Target: thioesterase family protein from a Calditrichota bacterium: MNLYFRFLKLVLSLFFIKKKHPLDESVMQFRAWPLDCDYNMHVTNARYLSFMDLGRSHLIGQAGLIKKIHQNKFLPIATSVEISYFKEIKPFQRFHLHSRMIFWDEKYWYIRQEFKSGEKLHAVAMVRGLFVKGREKIPFQKIVDLVDETISTPEEPKTVTAWKALLDAKKVSKYQSKSLTD
Starting binder: MFKLKFDLKKYLGIDLDGDYEPSPFEIVMVALYKIEEETGISIDKMSEEELPFRLFRAVVKMFASQ

Predicted complex (target, then binder):
């Protein structure tokens, strides 16, 4: 079961994780196995998403936030994912997943994730999400303050600005389509 | 995966029908709640040396009970 091996790897890595600044990059190493691949001998798109889940969990753990999130009953929810693929990952290939918190506002956090092996860039992704407690949305600033109140969000990257515009355009299109059917 | 679905509802308030697949983070949170329930000791009071072993065991138990 791929979930079993992936969860065991995450749990074991948490034994040795040195706490770092929440804005510091998290790096996980993986090896692709034949079971991660389709019959074309490369890692499936669904597997990239599974690796990314592990990478974001490792980032939160490295930031020293797991106990704090647990104590406050906060829960992260990924709301949107964007990924661009450049070079295939083949069976038995070792690669690294880089994850980094790049921005947050009053509602959302944004994490950039990159799949690399040596000088090869396999994929680049961004994930938008939020934290909740029951039905209440919890700003990420409130969570990072539990570790260090001096930390503030970086300047908004151009990629985040562009992605917000795309996501906003999707909402307008949805309402226009609904209006036409009314 | 019925027992895991029950655990997600009990500990996280997630009430989904169908083929919901929990994230690694959700599984870790459930395991931490189970450790507190079984030991009566808050996670913040556990040593950094003890907690990883308890977490590993809890995760293995969760999958073994499926």
């Amino acid at each position: 079961m791929n979930l079993y091996f992936r969860f065991l790897k995450l749990v074991l890595s948490l034994f040795f994780i040195k706490k770092k600044h929440p804005l510091d990059e998290s790096v996980m190493q993986f090896r692709a196995w034949p079971l991660d691949c389709d019959y074309n001998m490369h890692v499936t798109n669904a597997r990239y998403l599974s690796f990314m889940d592990l990478g974001r969990s490792h980032l939160i753990g490295q930031a020293g936030l797991i106990k704090k999130i647990h104590q406050n009953k906060f829960l992260p929810i990924a709301t949107s994912v964007e990924i661009s693929y450049f070079k295939e990952i083949k069976p038995f290939q070792r690669f690294h997943l880089h994850s980094r918190m790049i921005f947050w506002d009053e509602k959302y956090w944004y994490i950039r994730q990159e799949f690399k092996s040596g000088e090869k860039l396999h994929a680049v992704a961004m994930v938008r999400g939020l934290f909740v407690k029951g039905r209440e949305k919890i700003p990420f600033q409130k969570i990072v303050d539990l570790v260090d109140e001096t930390i503030s969000t970086p300047e908004e990257p151009k990629t985040v600005t562009a992605w917000k515009a795309l996501l906003d355009a999707k909402k307008v299109s949805k309402y226009q389509s609904k209006s036409l059917t009314d | 995966m019925f027992k895991l679905k029950f655990d997600l509802k009990k500990y996280l308030g997630i009430d989904l029908d169908g083929d919901y697949e929990p994230s690694p983070f959700e599984i870790v949170m459930v395991a931490l709640y189970k450790i507190e329930e079984e030991t009566g000791i808050s996670i913040d009071k556990m040593s950094e040396e003890e907690l990883p072993f308890r977490l590993f065991r809890a995760v293995v138990k969760m999958f073994a009970s499926q």

Every statement about binding here is inferred from computed structures; nothing has been measured in the laboratory.

### Variant 1: Tyr33Trp

The starting design is the first incumbent. Swapping the binder's Tyr33 for Trp gives a variant that is predicted to bind more weakly. Tyr33 sits on the binder's second helix, where its ring rests against the target's His70. In the model of the variant, Trp33 has no reliably placed position, so that contact can't be counted on. One plausible reason is size: Trp is bulkier than Tyr. The incumbent stays.

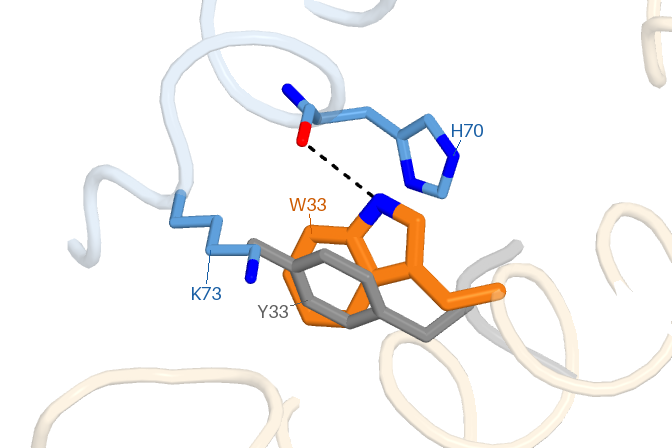
Tyr33Trp in close-up, with the old side chain in gray, the new one in orange and the target's His70 and Lys73 in blue. Only one of the repeated predictions is pictured each time, with dashes for its possible hydrogen bonds; the discussion ignores those that don't recur across predictions.

### Variant 2: Glu48Asp

With Glu48 swapped for Asp, the binder is predicted to bind more tightly than the incumbent. Residue 48 is on the third helix. Glu48 makes no lasting contact with the target, whereas Asp48 forms a salt bridge with the target's Lys67 and touches its Phe15. Both side chains are negatively charged, so charge alone can't explain the difference; the shorter reach of Asp probably suits this spot better. A few contacts also appear nearby, including binder Leu12 against target Leu75. This variant becomes the incumbent.

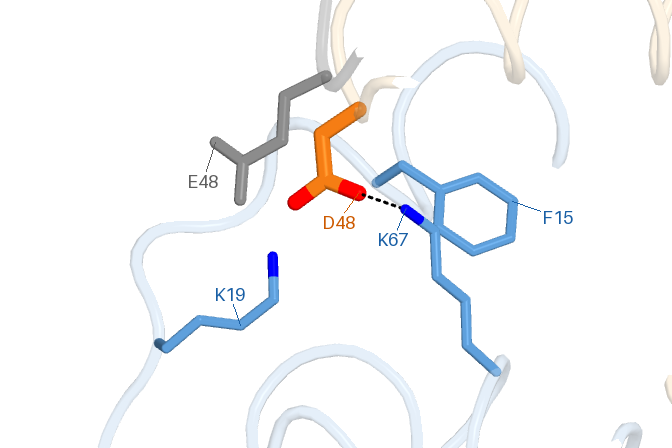
Glu48Asp in close-up, with the target's Phe15, Lys19 and Lys67.

### Variant 3: Pro24Phe

Pro24, on the second helix, is swapped for Phe, and the variant is predicted to bind more tightly than the incumbent. Pro24 touches the target's Phe7, Asp53 and Leu54. Phe24 keeps Phe7 and Leu54 and adds Leu10, Val11, Leu14 and Ser57, while its backbone hydrogen-bonds to Asp53. Most of these target residues are greasy, so a large, nonpolar ring likely finds more to bury against than the small Pro does. Phe24 is carried forward in the new incumbent.

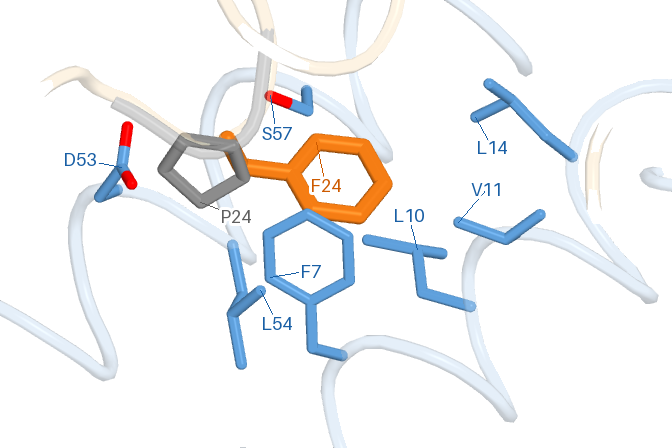
Pro24Phe in close-up, with the target's Phe7, Leu10, Val11, Leu14, Asp53, Leu54 and Ser57.

### Variant 4: Leu16Phe + Phe25Met + Met29Leu

These three swaps together give a variant that is predicted to bind more tightly than the incumbent. Residue 16 lies in a loop and has no stable target contact before or after. On the second helix, Phe25 touches the target's Ile60, Ile66, Ile69 and Pro76, while Met25 touches only Ser57 and Pro76. Leu29 keeps the contacts of Met29 with Ile69 and His70. The contacts at these positions shrink rather than grow, so they don't explain the gain, and no single swap can take the credit. All three go into the new incumbent.

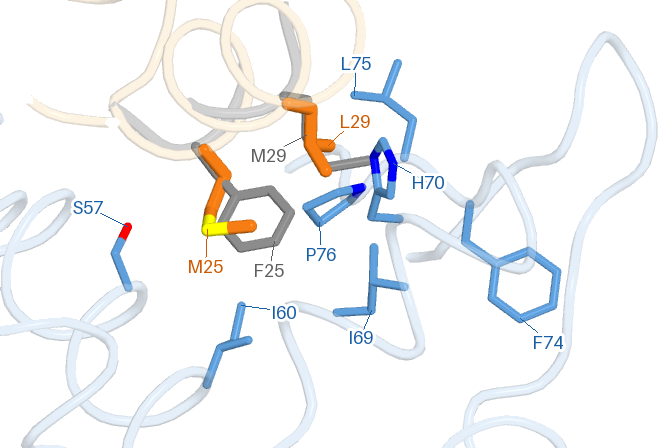
Phe25Met and Met29Leu in close-up, with the target's Ser57, Ile60, Ile69, His70, Phe74, Leu75 and Pro76.

### Variant 5: Glu26Arg + Leu55Trp + Phe56Ile

Making these swaps together yields a variant that is predicted to bind much more weakly than the incumbent. In the incumbent, Glu26 on the second helix only grazes the target's Leu75. On the third helix, Leu55 meets Val11, and Phe56 meets Leu8 and Leu12. None of the three replacements has a dependable position in the model. The changes in size at 55 and 56 may upset a greasy contact area, but the swaps came together, so the blame can't be divided. The incumbent stays.

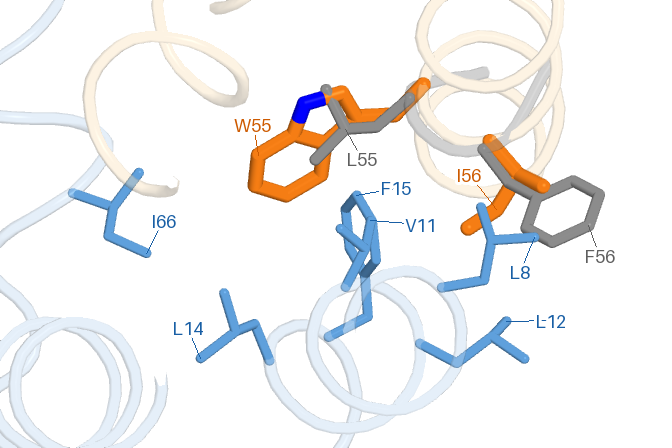
Leu55Trp and Phe56Ile in close-up, with the target's Leu8, Val11, Leu12, Leu14, Phe15 and Ile66.

### Variant 6: Phe63Tyr

Swapping Phe63 for Tyr leaves predicted binding about as tight as the incumbent's. Residue 63 is near the end of the third helix, where either side chain rests against the target's Tyr4. The swap keeps the aromatic ring and adds a hydroxyl, which seems to cost nothing and earn nothing here. The incumbent is unchanged.

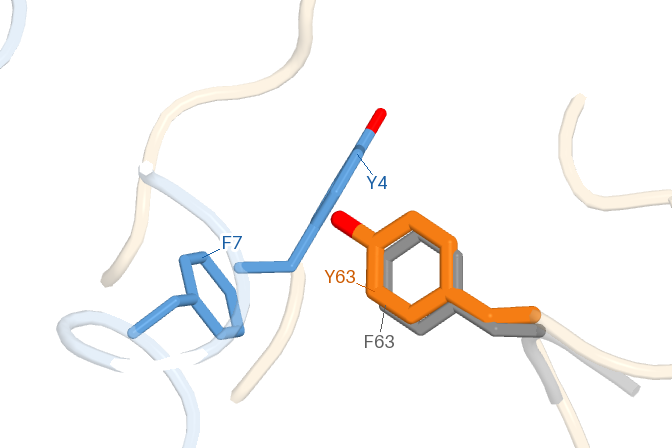
Phe63Tyr in close-up, with the target's Tyr4 and Phe7.

### Variant 7: Tyr33His + Leu55Thr + Phe63Leu

This trio is predicted to bind about as tightly as the incumbent. His33 still meets the target's His70, and Leu63 still meets Tyr4. Thr55 keeps Val11 and adds Phe15. Elsewhere, the binder's Phe24 gives up Leu10, Val11 and Leu14 and gains Leu3 and Asp53. His is aromatic like Tyr, which may help it stand in at 33, though opposing effects among the three swaps could also cancel out. The incumbent stays.

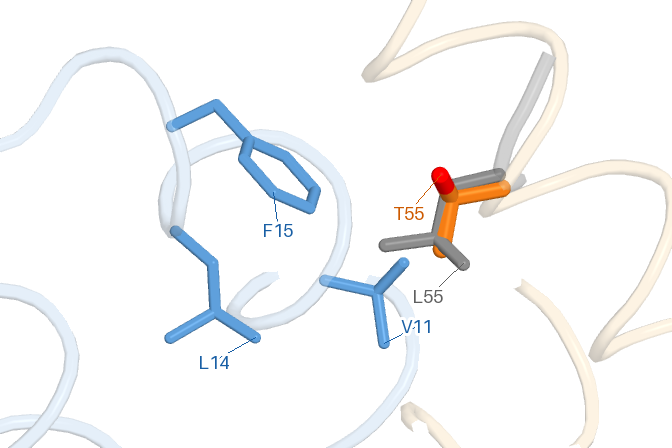
Leu55Thr in close-up, with the target's Val11, Leu14 and Phe15.

### Variant 8: Pro52Trp

When Pro52 on the third helix is swapped for Trp, the variant is predicted to bind more weakly than the incumbent. Pro52 touches the target's Leu12, Phe15 and Phe16. Trp52 keeps Leu12 and Phe16, loses Phe15, and its side chain hydrogen-bonds to the backbone of Leu12. Two contacts with the target's Lys67, from the binder's Ile43 and the backbone of Met46, also vanish. The new hydrogen bond evidently doesn't make up the difference; Trp may simply be too bulky here. The incumbent stays.

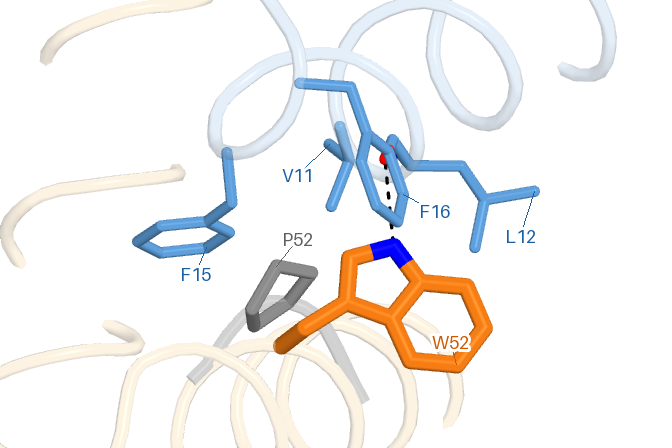
Pro52Trp in close-up, with the target's Val11, Leu12, Phe15 and Phe16.

### Variant 9: Ile14Lys + Ser23Arg + Phe24Met

Together, these swaps are predicted to leave binding about as tight as before. Lys14, in a loop, loses the contact Ile14 makes with the target's Leu75. Arg23, in the loop before the second helix, now touches Asp53 and Ala78 but comes near the target's Arg56, which has the same charge. Met24 keeps every contact of Phe24, including the backbone hydrogen bond to Asp53. Met is also large and nonpolar, which may be why it can replace Phe. The incumbent stays.

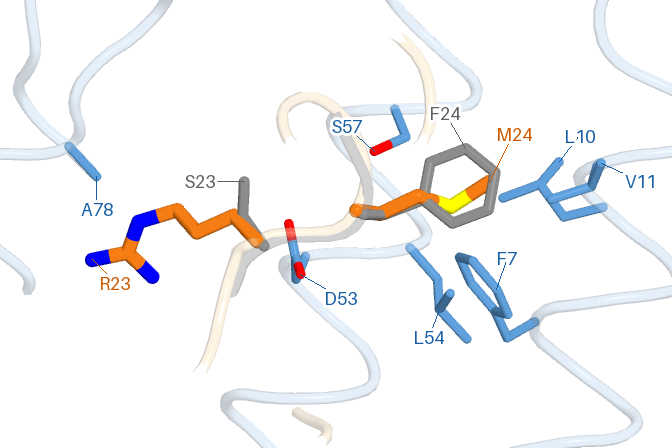
Ser23Arg and Phe24Met in close-up, with the target's Phe7, Leu10, Val11, Asp53, Leu54, Ser57 and Ala78.

### Variant 10: Ser47Ala

Swapping Ser47 for Ala gives predicted binding that matches the incumbent's closely. This loop residue has no lasting target contact in either form, so little change is unsurprising. The only difference in the modelled contacts is that the binder's Pro52 no longer touches the target's Phe15. The incumbent stays.

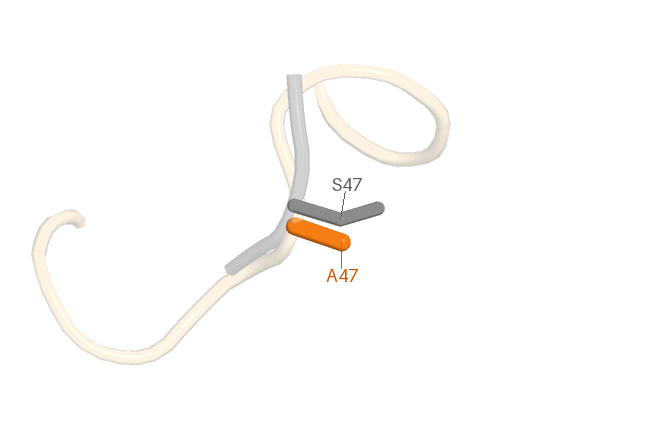
Ser47Ala in close-up, with no target residue near enough to be drawn.

### Variant 11: Leu12Met + Tyr33Ser + Leu51Tyr

With these three swaps, the binder is predicted to bind more weakly than the incumbent. Met12, on the first helix, keeps the contact with the target's Leu75. Ser33 hydrogen-bonds to His70 through both side chain and backbone, but the packing of the Tyr ring is gone. Tyr51, on the third helix, touches Lys67 where Leu51 touches Phe15. Losing the ring at 33 may hurt, but this variant can't separate that from the other swaps. The incumbent stays.

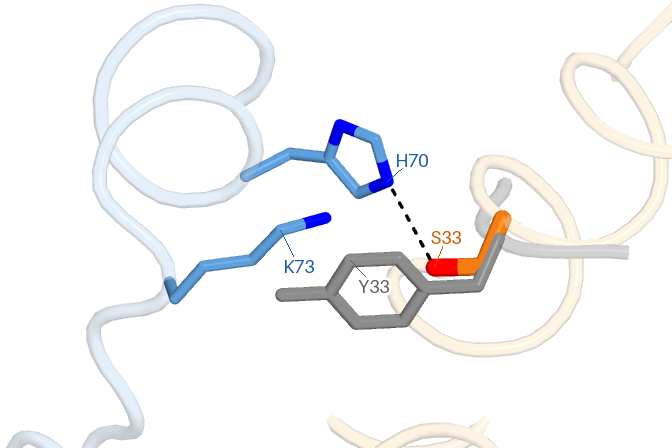
Tyr33Ser in close-up, with the target's His70 and Lys73.

### Variant 12: Tyr33Lys

Tyr33 is swapped for Lys, alone this time, and the variant is predicted to bind more weakly than the incumbent. Lys33 has only a marginal contact with the target's His70. A flexible, charged chain is probably a poor substitute for an aromatic ring beside His70. Small gains elsewhere, such as the binder's Phe2 against the target's Tyr4, don't rescue it. The incumbent stays.

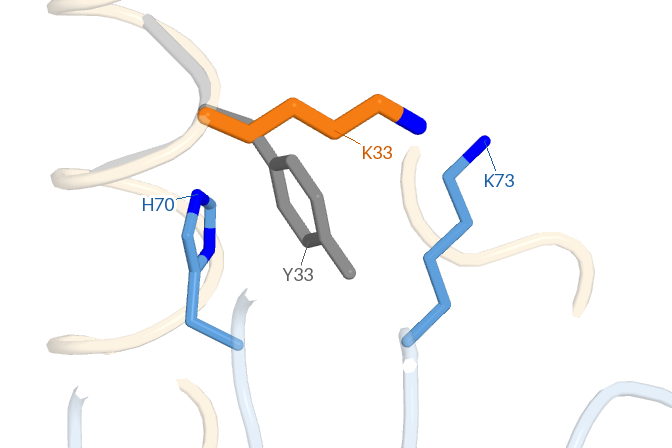
Tyr33Lys in close-up, with the target's His70 and Lys73.

### Variant 13: Glu36Gln

Glu36, also on the second helix, is swapped for Gln, and predicted binding is about as tight as the incumbent's. Glu36 rests against the target's His70, while Gln36 has only a slight contact there. The swap removes a negative charge at nearly constant size, so that charge appears to matter little. The incumbent stays.

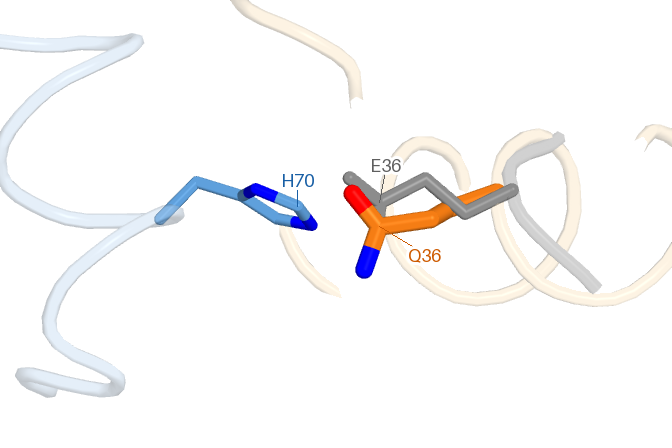
Glu36Gln in close-up, with the target's His70.

### Variant 14: Phe63His

Swapping Phe63 for His produces a variant predicted to bind about as tightly as the incumbent. His63 still meets the target's Tyr4, though the backbone hydrogen bond from the binder's Met46 to Lys67 disappears. His is smaller and more polar than Phe, so this position seems undemanding. The incumbent stays.

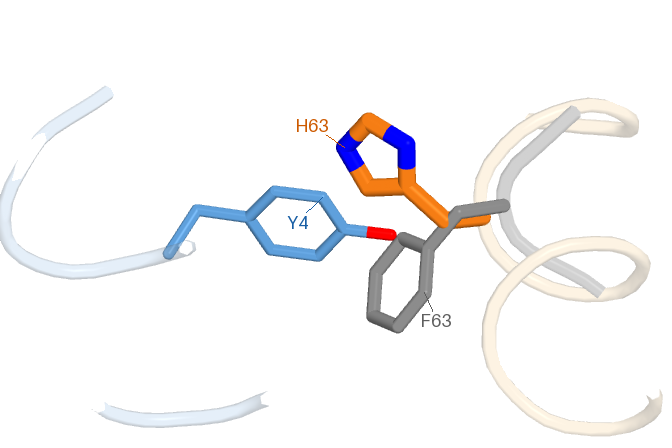
Phe63His in close-up, with the target's Tyr4.

### Variant 15: Tyr33Trp

The swap from the first variant returns in the current incumbent, and again the result is predicted to bind more weakly. This time Trp33 is clearly placed: it touches the target's His70 and Lys73 and hydrogen-bonds to His70. Yet the binder's Asp44 loses its packing against Gln71, and Met46 loses its hydrogen bond to Lys67. Extra contacts at one residue don't guarantee a better interface; the bulk of Trp remains a possible cause. The incumbent stays.

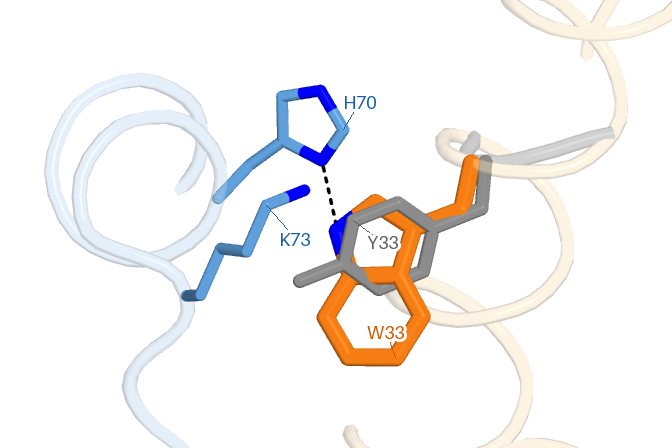
Tyr33Trp in close-up in the later incumbent, with the target's His70 and Lys73.

### Variant 16: Asp15Glu + Glu26Gln + Pro52Ser

This combination is predicted to bind more tightly than the incumbent. Glu15, in a loop, has no stable target contact, like Asp15 before it. Gln26 touches the target's Leu75, and its side chain hydrogen-bonds to the backbone of Pro76. Ser52 keeps only Phe16 of Pro52's three contacts. The links from Ile43 and Met46 to Lys67 are lost, just as with Trp52, so their loss alone doesn't decide the outcome. The new bond at 26 may help, but the swaps aren't tested separately. All three enter the new incumbent.

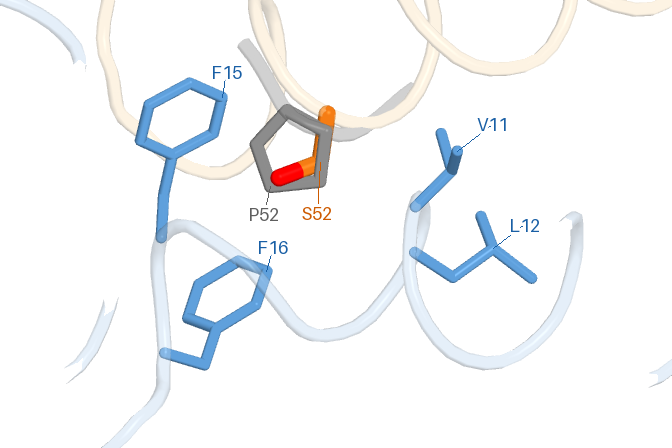
Pro52Ser in close-up, with the target's Val11, Leu12, Phe15 and Phe16.

### Variant 17: Phe24Tyr + Leu32Val + Phe63Tyr

These swaps leave predicted binding about as tight as the incumbent's. Tyr24 keeps the target's Phe7 and Leu54 and the backbone hydrogen bond to Asp53, but loses Leu10, Val11, Leu14 and Ser57. Val32 still meets His70, and Tyr63 still meets Tyr4 and Phe7. The contacts lost at 24 would suggest a penalty, and nothing in the modelled contacts shows what offsets it. The incumbent stays.

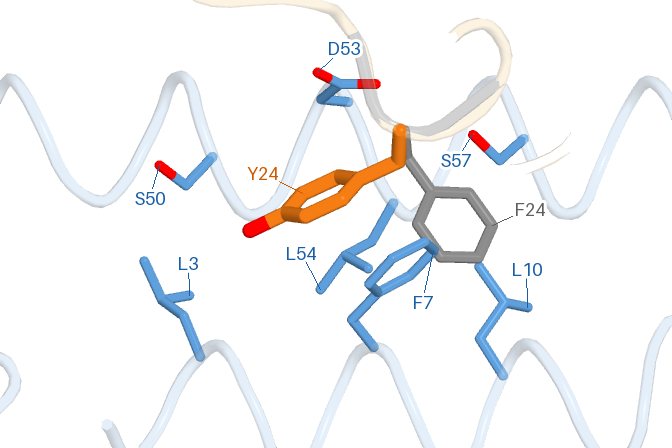
Phe24Tyr in close-up, with the target's Leu3, Phe7, Leu10, Ser50, Asp53, Leu54 and Ser57.

### The overall best

The best design is the incumbent set by Asp15Glu + Glu26Gln + Pro52Ser, which also carries Glu48Asp, Pro24Phe and Leu16Phe + Phe25Met + Met29Leu. It is predicted to bind much more tightly than the starting design.

Final binder: MFKLKFDLKKYLGIEFDGDYEPSFMQIVLVALYKIEEETGISIDKMSDEELSFRLFRAVVKMFASQ

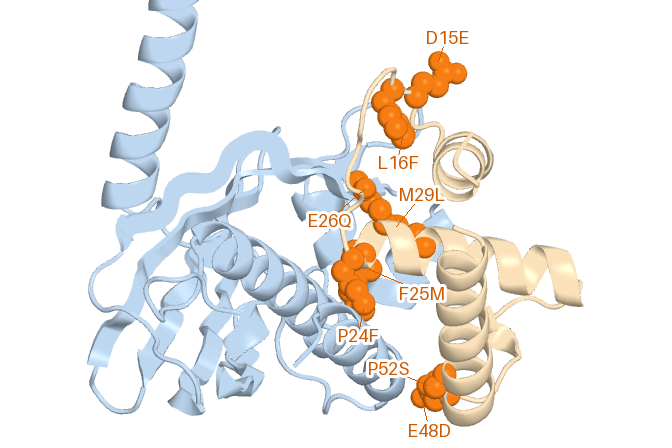
The whole final complex, with the target in pale blue, the binder in pale orange and the side chains that differ from the start as orange spheres.

### What this target wants from a binder

The predictions favor a binder whose second and third helices cover a largely greasy surface. Position 24 is central: Phe beats Pro in a direct test, and Met and Tyr hold up in combinations, so a large side chain is the safe choice. Position 33 faces His70 and favors Tyr. Lys and Trp each do worse alone, Ser does worse in company, and His holds up only in a combination, so avoid losing the ring or enlarging it.

At 48, the predictions favor Asp, whose charge pairs with Lys67; the longer Glu misses that contact. At 52, avoid Trp; Ser appears in a better combination, though its own share is unknown. The same doubt covers Gln at 26, Met at 25 and Leu at 29. Leu55 and Phe56 meet greasy target residues, and disturbing them together with 26 goes badly, although Thr55 is tolerated in another combination.

Position 63 is forgiving: Tyr and His each match Phe. Glu36Gln and Ser47Ala also change little, so these are places to adjust other properties at little predicted cost.